A phenylalanine on a strand of the target, a glycosyltransferase from asterids, offered its backbone for hydrogen bonding with a nanobody's CDR3 loop. All structures and binding outcomes described here were predicted by computation, and none came from an assay.

Target sequence: MTISRQGKKQKVLMFPWLGHGHISPFLELAKKLNNTNLFDIYLCSTPANVSSIKKPLANDGSLAVRFIELHLRELPDLPPHLHTTNGLPLHLMPTLKKAFDKASPKFSRILEELQPDLLIYDLIQH

Starting nanobody: QVQLQESGGGLVQAGGSLRLSCAASGRTIRNLEMGWFRQAPGKEREFVAAIRWDGRPLYDADSVKGRFAISRDNAKNTVYLQMNSLKPEDTAVYYCAATGLWTLDFTEEKFDYWGQGTQVTVSS

Modelled complex:
Amino acid sequence: MTISRQGKKQKVLMFPWLGHGHISPFLELAKKLNNTNLFDIYLCSTPANVSSIKKPLANDGSLAVRFIELHLRELPDLPPHLHTTNGLPLHLMPTLKKAFDKASPKFSRILEELQPDLLIYDLIQH
Amino acid sequence: QVQLQESGGGLVQAGGSLRLSCAASGRTIRNLEMGWFRQAPGKEREFVAAIRWDGRPLYDADSVKGRFAISRDNAKNTVYLQMNSLKPEDTAVYYCAATGLWTLDFTEEKFDYWGQGTQVTVSS
Repeated sequence: MTISRQGKKQKVLMFPWLGHGHISPFLELAKKLNNTNLFDIYLCSTPANVSSIKKPLANDGSLAVRFIELHLRELPDLPPHLHTTNGLPLHLMPTLKKAFDKASPKFSRILEELQPDLLIYDLIQH
Repeated sequence: QVQLQESGGGLVQAGGSLRLSCAASGRTIRNLEMGWFRQAPGKEREFVAAIRWDGRPLYDADSVKGRFAISRDNAKNTVYLQMNSLKPEDTAVYYCAATGLWTLDFTEEKFDYWGQGTQVTVSS
């Protein structure tokens, strides 16, 4: 028995690690998936990364990715603009990792509300 | 780039109804979360309702739930706010807003694009 899926797309949530080297391959995959017209693509990262990604894409309607901001806790040495590995001083990497790990409850809320059909994430976290 | 234009505001008696429209241009709203905010004189702008790109509505539960209905028509690139059982406290400028972000909380700062607003006045 075949179930028609006209007008309904599968939700794909992408959750790369917080650096451009990790995010760029996910964006390339998102482009390929969008071309199939079978998927609605969501990419979750910190506001710092989302702002950096959205700015180059703001006037180009060709990449239809819906961004989700994951707000990390502000720590004394890690203000929001440093919630990225891009340009981050090496001694702050453990601090960023701690802030990221503490965001698990917020990510769980995103999963509960979005109900993605597929989650694609990095297994390399350090 | 999306431009938003509200219409449908006006003067209405308490208990009456209005339908607000928000016409978008420059970009399809198909991939946007859309919302309505309002600002009464002397007050801060407050969230009224939002509708996700897939059509699921969300409302400010205390003030408007059950009386207002948000909808979208992607083919017409338009969002609507049907307001029923209007009360004098609903008097405000109503703003249409849009964002490319999927968010858990519909706060003002999440929205990148705003209309000019349309006045709704509810007389007693």

Numbering runs sequentially along each chain, following no antibody scheme. Binder Trp102 paired with that phenylalanine, Phe67, and rested against target Tyr42, Ile68, Glu113 and Leu114. Each round made replacements in the best binder so far, the incumbent.

The first round tried Asp54Ser/Gly100Met/Leu104Pro. Binder Asp54 had formed a salt bridge with target Lys11, Gly100 had grazed target Arg66 and Phe67, and Leu104 had lain against target Arg109, Ile110 and Glu113. The combination was a large predicted loss for binding. No reliable pose emerged, though sacrificing both a charge pair and leucine's packing may have been costly.

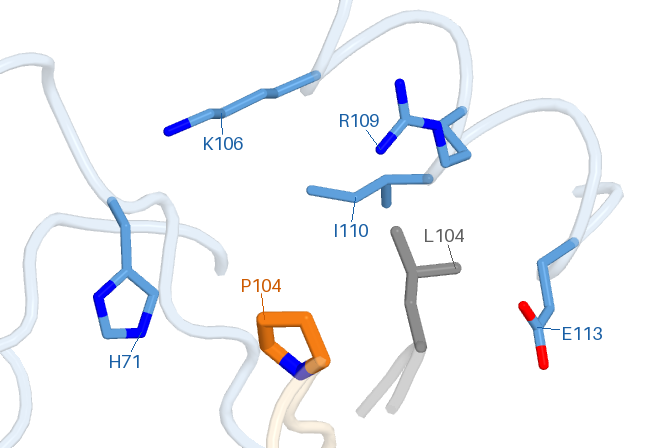
Leu104Pro near target Arg109, Ile110 and Glu113, with the old side chain gray, the new one orange and target residues blue. Throughout, dashed lines are the polar contacts of just the one model drawn; a bond that most other predictions lack is treated as absent in the text.

Next came Arg30Ser/Leu58Pro/Leu101Pro. Binder Arg30 and Leu58 had brushed target Arg66 and Glu113, respectively, while Leu101 had packed against target Phe67 and Glu69. This variant was predicted to bind far less tightly than the incumbent. Its placement was uncertain; proline restricts the backbone and lacks an amide hydrogen, so either loop may have been distorted.

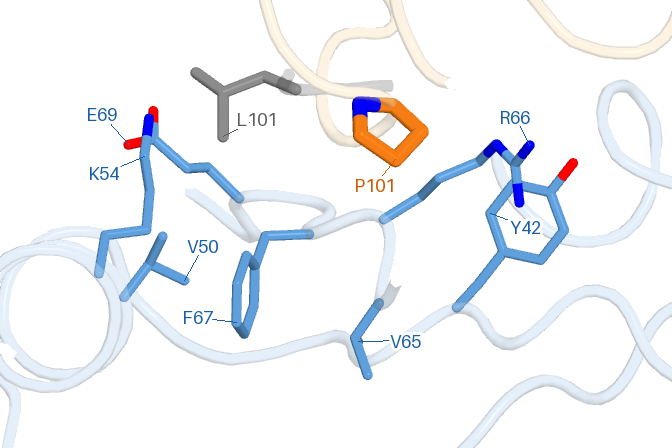
Leu101Pro, overlaid on the earlier pose, near target Arg66, Phe67 and Glu69.

Arg30Thr/Gly100Leu replaced residues that had lightly touched target Arg66 and, for the glycine, Phe67. The modelled hold was about the same, and the incumbent stayed. Binder Thr30 kept its faint contact, while Leu100 met target Lys54 and paired its backbone with target Phe67. Why these additions brought no gain was unclear.

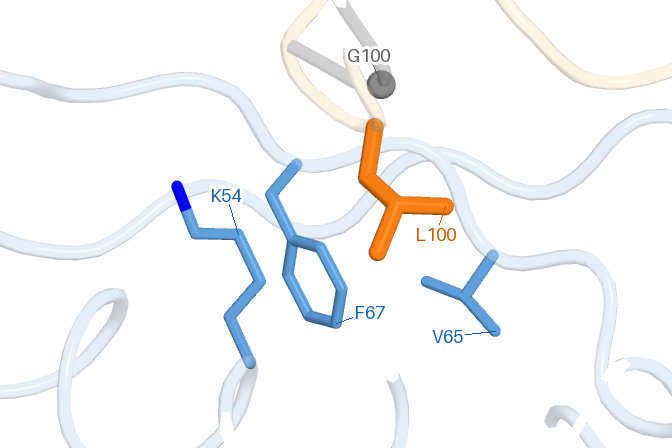
Gly100Leu beside target Lys54, Val65 and Phe67.

Arg30Ser/Leu101Pro/Thr107Gly revisited the neighbours of target Arg66, Phe67 and Glu69, and replaced a threonine with no steady partner. Compared with the incumbent, it produced much looser predicted binding. No dependable pose was found. Since threonine had been tolerated at binder position 30, proline next to the binder's backbone-paired Trp102 was the likelier culprit.

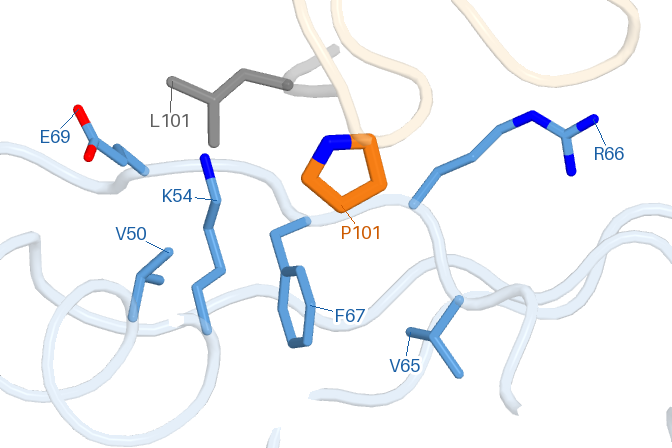
Leu101Pro on the earlier pose, with target Val50, Lys54, Phe67 and Glu69.

In Pro57Ser/Leu58Thr/Thr103Phe, only the leucine had reached the target, skimming Glu113. According to the model, these replacements greatly decreased binding. The variant could not be placed confidently, and the sparse original contacts offered no explanation.

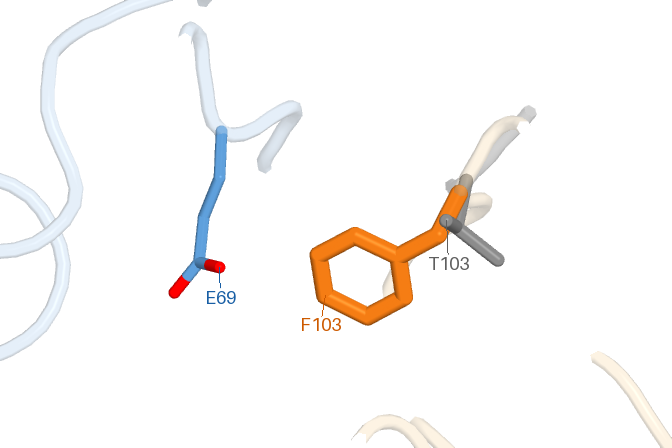
Thr103Phe, superimposed on the earlier pose, near target Glu69.

Leu58Phe/Gly100Asp changed the leucine grazing target Glu113 and the glycine grazing target Arg66 and Phe67. It left predicted affinity higher, and the variant became the incumbent. Binder Phe58 now packed against target Glu113, and Asp100 took over a salt bridge to target Lys54 from binder Asp112. The broader ring, the well-placed carboxylate or both may have helped.

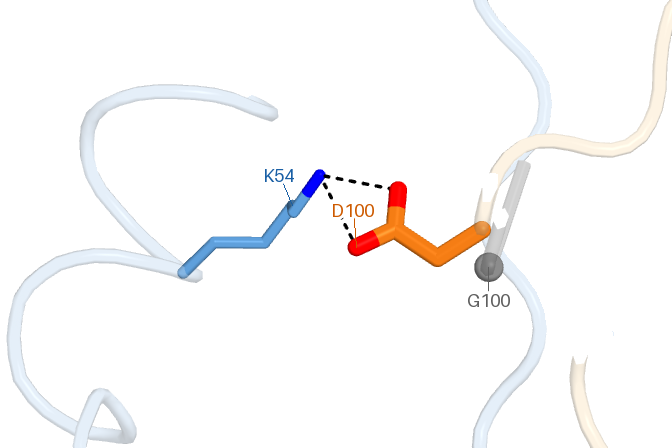
Gly100Asp beside target Lys54.

Arg56Tyr/Leu101Met followed. Binder Arg56 had held target Glu113 through a salt bridge and a hydrogen bond to its backbone; Leu101 had covered target Phe67 and Glu69. The pair was a large loss for computed binding. Tyr56 found no steady partner, and Met101 retained only target Glu69. Removing the positive charge facing a glutamate plausibly did much of the damage.

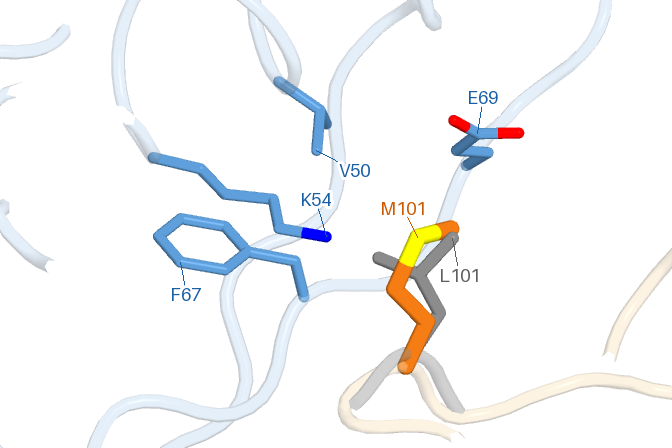
Leu101Met among target Val50, Lys54, Phe67 and Glu69.

In Arg27Ile/Trp53Tyr/Leu101Tyr, the arginine had lacked steady contacts, the tryptophan had leaned on target Tyr42 and Arg66 while hydrogen bonding to the former, and the leucine had met target Phe67 and Glu69. The variant was expected to bind less tightly than the incumbent. Binder Ile27 remained unengaged and Tyr53 preserved the contacts, but Tyr101 left target Phe67, packing against Val50, Lys54 and Glu69. Its rigid ring may have fitted the strand poorly.

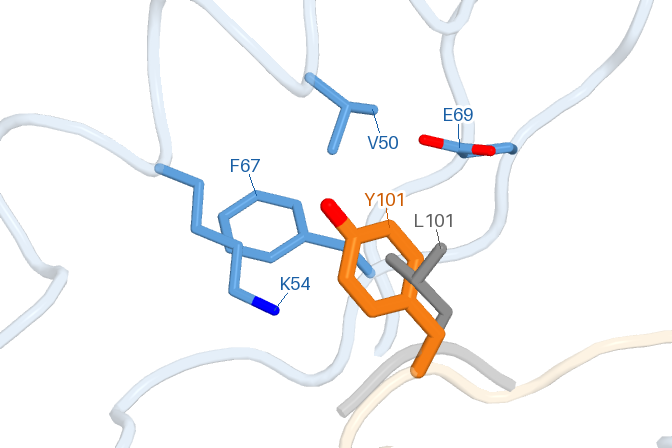
Leu101Tyr with target Val50, Lys54, Phe67 and Glu69.

Arg30Ser/Asp100Gly/Leu101Pro altered the residues that brushed target Arg66, bridged to Lys54 and covered Phe67 and Glu69. The predicted hold became far looser. No trustworthy pose remained, again suggesting trouble from proline, although it was never separated from Arg30Ser and the aspartate's charge was also gone.

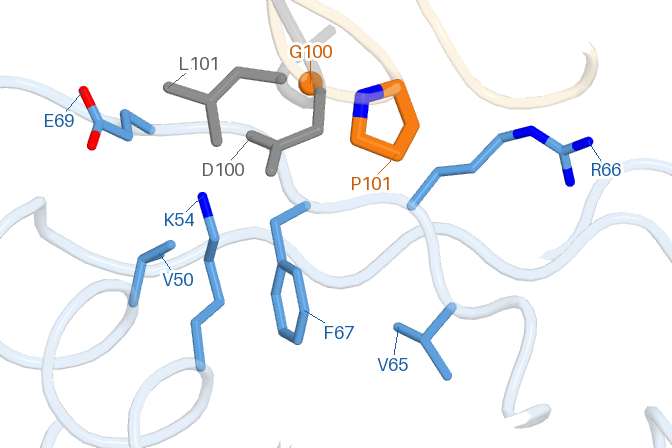
Leu101Pro/Asp100Gly, laid over the earlier pose, near target Lys54, Arg66, Phe67 and Glu69.

Glu33Asp/Trp53Leu/Leu101Met changed an unengaged glutamate, the tryptophan on target Tyr42 and Arg66, and the leucine on target Phe67 and Glu69. Against the incumbent, it produced tighter modelled binding and was carried forward. Target Arg66 gained a salt bridge from binder Asp33 and hydrogen bonds from the backbones of Asp100 and Met101, while losing its bond to binder Asn31. Leu53 kept target Arg66 but released Tyr42, and Met101 preserved the leucine's packing. Better enclosure of the arginine probably outweighed the losses, though no replacement was tested alone.

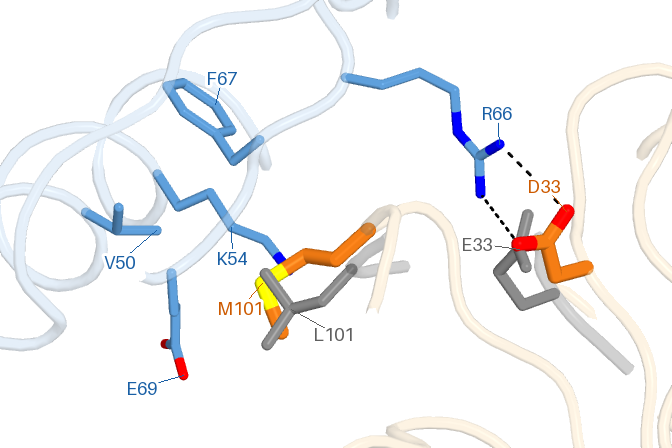
Leu101Met/Glu33Asp around target Arg66, Phe67 and Glu69.

Arg52Lys/Phe58Asn replaced an arginine salt-bridged to target Glu113 and a ring resting against it. In the model, this decreased binding. Neither new residue held a steady contact, and binder Met101 slipped off target Phe67. Lysine kept the charge but perhaps lacked arginine's reach, while asparagine offered less packing surface.

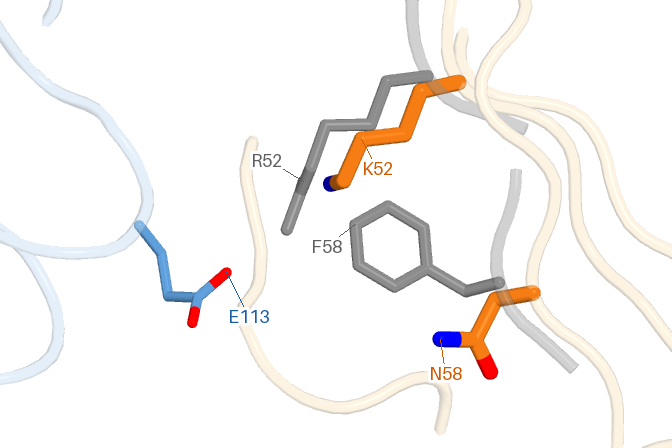
Arg52Lys/Phe58Asn beside target Glu113.

Phe58Trp/Asp100Thr changed that same ring and the aspartate bonded to target Lys54 and Arg66. It seemed to leave predicted affinity where it was, so the incumbent remained. Binder Trp58 only skimmed target Glu113, binder Arg52 lost its bridge there, and Thr100 settled against target Leu63. The new packing may have compensated, suggesting that neither lost salt bridge was indispensable.

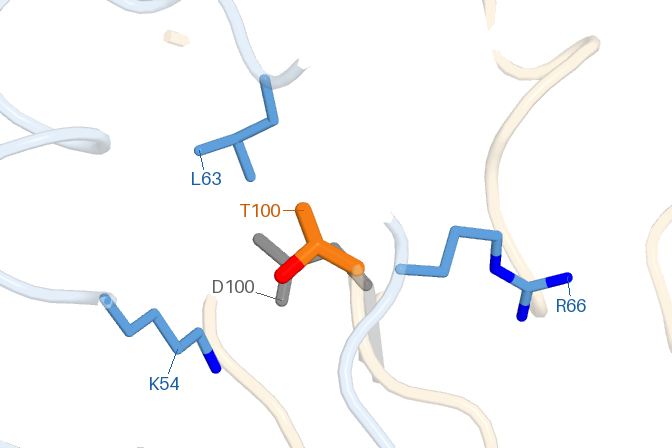
Asp100Thr with target Lys54, Leu63 and Arg66.

Asp33Trp/Asp105Tyr put aromatics in place of aspartates that paired with target Arg66 and Arg109, respectively. This was a large predicted loss for binding. No convincing pose emerged; bulky neutral rings were presumably poor substitutes for compact acids facing arginines.

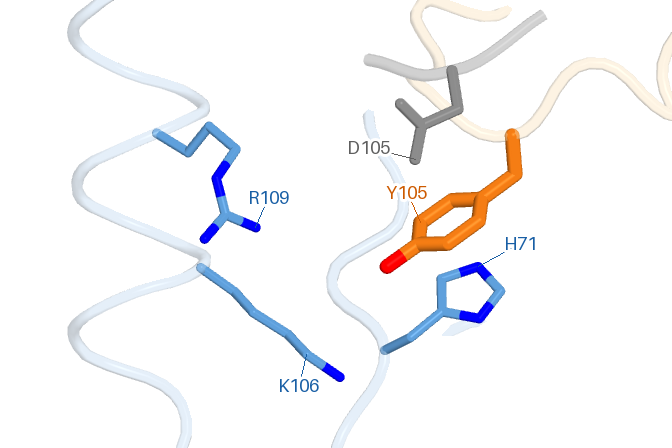
Asp105Tyr near target His71, Lys106 and Arg109.

The next round tried Met101Leu/Trp102Tyr/Leu104Tyr. Binder Met101 had engaged target Arg66, Phe67 and Glu69; Trp102 had kept its original neighbours and added target Ile110; Leu104 had met target Arg109 and Glu113. The variant was computed to bind far less tightly than the incumbent. Its pose was unresolved. Leucine had served at binder position 101 before, so suspicion fell on the tyrosines, one smaller than its predecessor and the other bulkier.

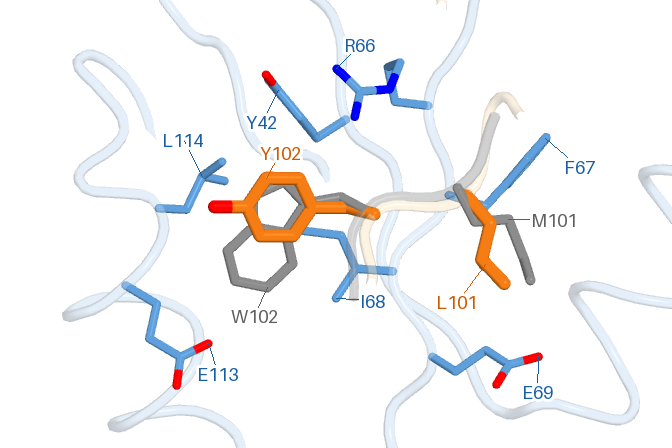
Trp102Tyr/Met101Leu among target Tyr42, Phe67, Ile68, Glu113 and Leu114.

Asn31Gln/Lys110Asp changed residues in glancing contact with target Arg66 and His71, respectively. The modelled hold tightened, making this the incumbent. Neither new residue touched the target steadily, so the contacts did not explain the gain.

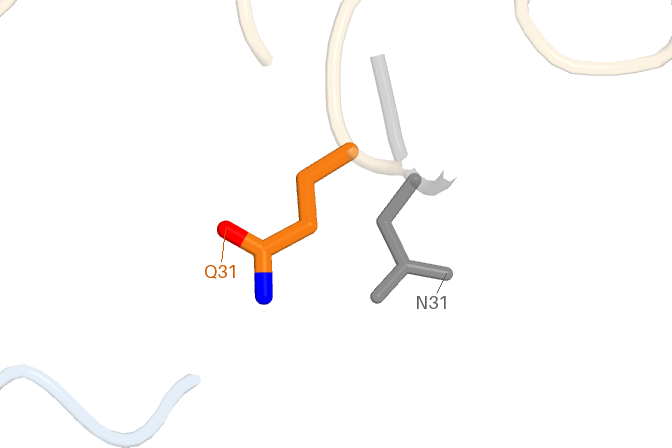
Asn31Gln, with no target residue near enough to draw.

Asp33Trp/Met101Asn replaced the aspartate paired with target Arg66 and the methionine along target Arg66, Phe67 and Glu69. Relative to the incumbent, it produced far looser predicted binding. As with the earlier Asp33Trp variant, no reliable pose emerged. Losing the acid was a plausible shared cause, though asparagine also removed nonpolar surface.

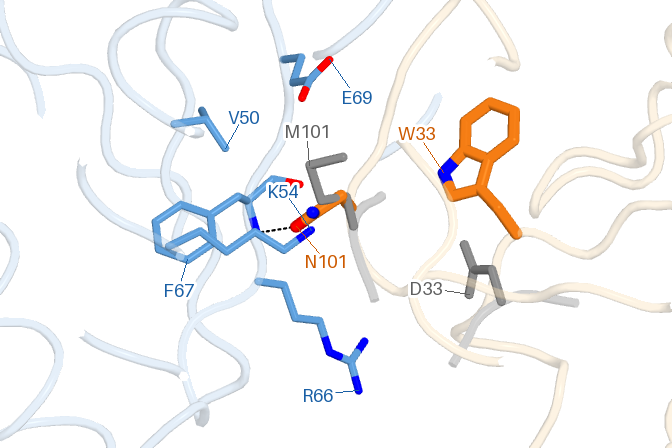
Met101Asn/Asp33Trp near target Arg66, Phe67 and Glu69.

The best design overall carried Asn31Gln/Glu33Asp/Trp53Leu/Leu58Phe/Gly100Asp/Leu101Met/Lys110Asp. It was predicted to bind far better than the starting nanobody, with moderate confidence in its interface.

Final sequence: QVQLQESGGGLVQAGGSLRLSCAASGRTIRQLDMGWFRQAPGKEREFVAAIRLDGRPFYDADSVKGRFAISRDNAKNTVYLQMNSLKPEDTAVYYCAATDMWTLDFTEEDFDYWGQGTQVTVSS

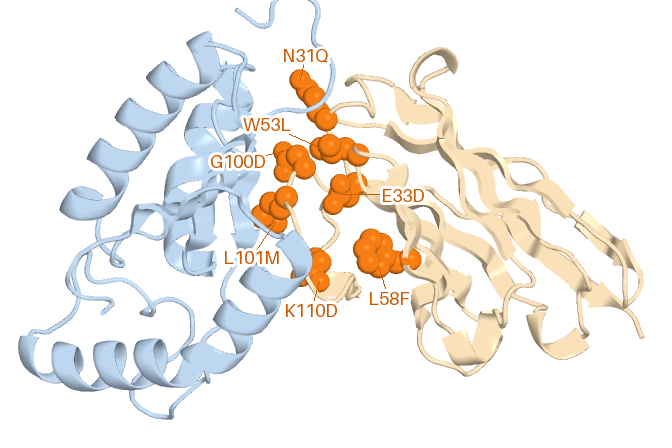
The whole final complex, with the target pale blue, the binder pale orange and side chains differing from the start as orange spheres.

The predictions favored a nonpolar CDR3 core: binder Trp102 lying between the target's strands and helix with its backbone paired to target Phe67, methionine or leucine at 101, and leucine at 104. Around it, they favored binder aspartates at 33, 100 and 105 facing target Arg66, Lys54 and Arg109, although position 100 tolerated neutral alternatives. Binder Leu53 rested on target Arg66, while binder Arg56 and Phe58 supplied charge and packing at target Glu113. Because replacements came in groups, the cautions remain inferences: avoid proline in the contacting loops, aromatics in place of the arginine-facing acids, tyrosines in the CDR3 core, and stripping target Glu113 of its partners.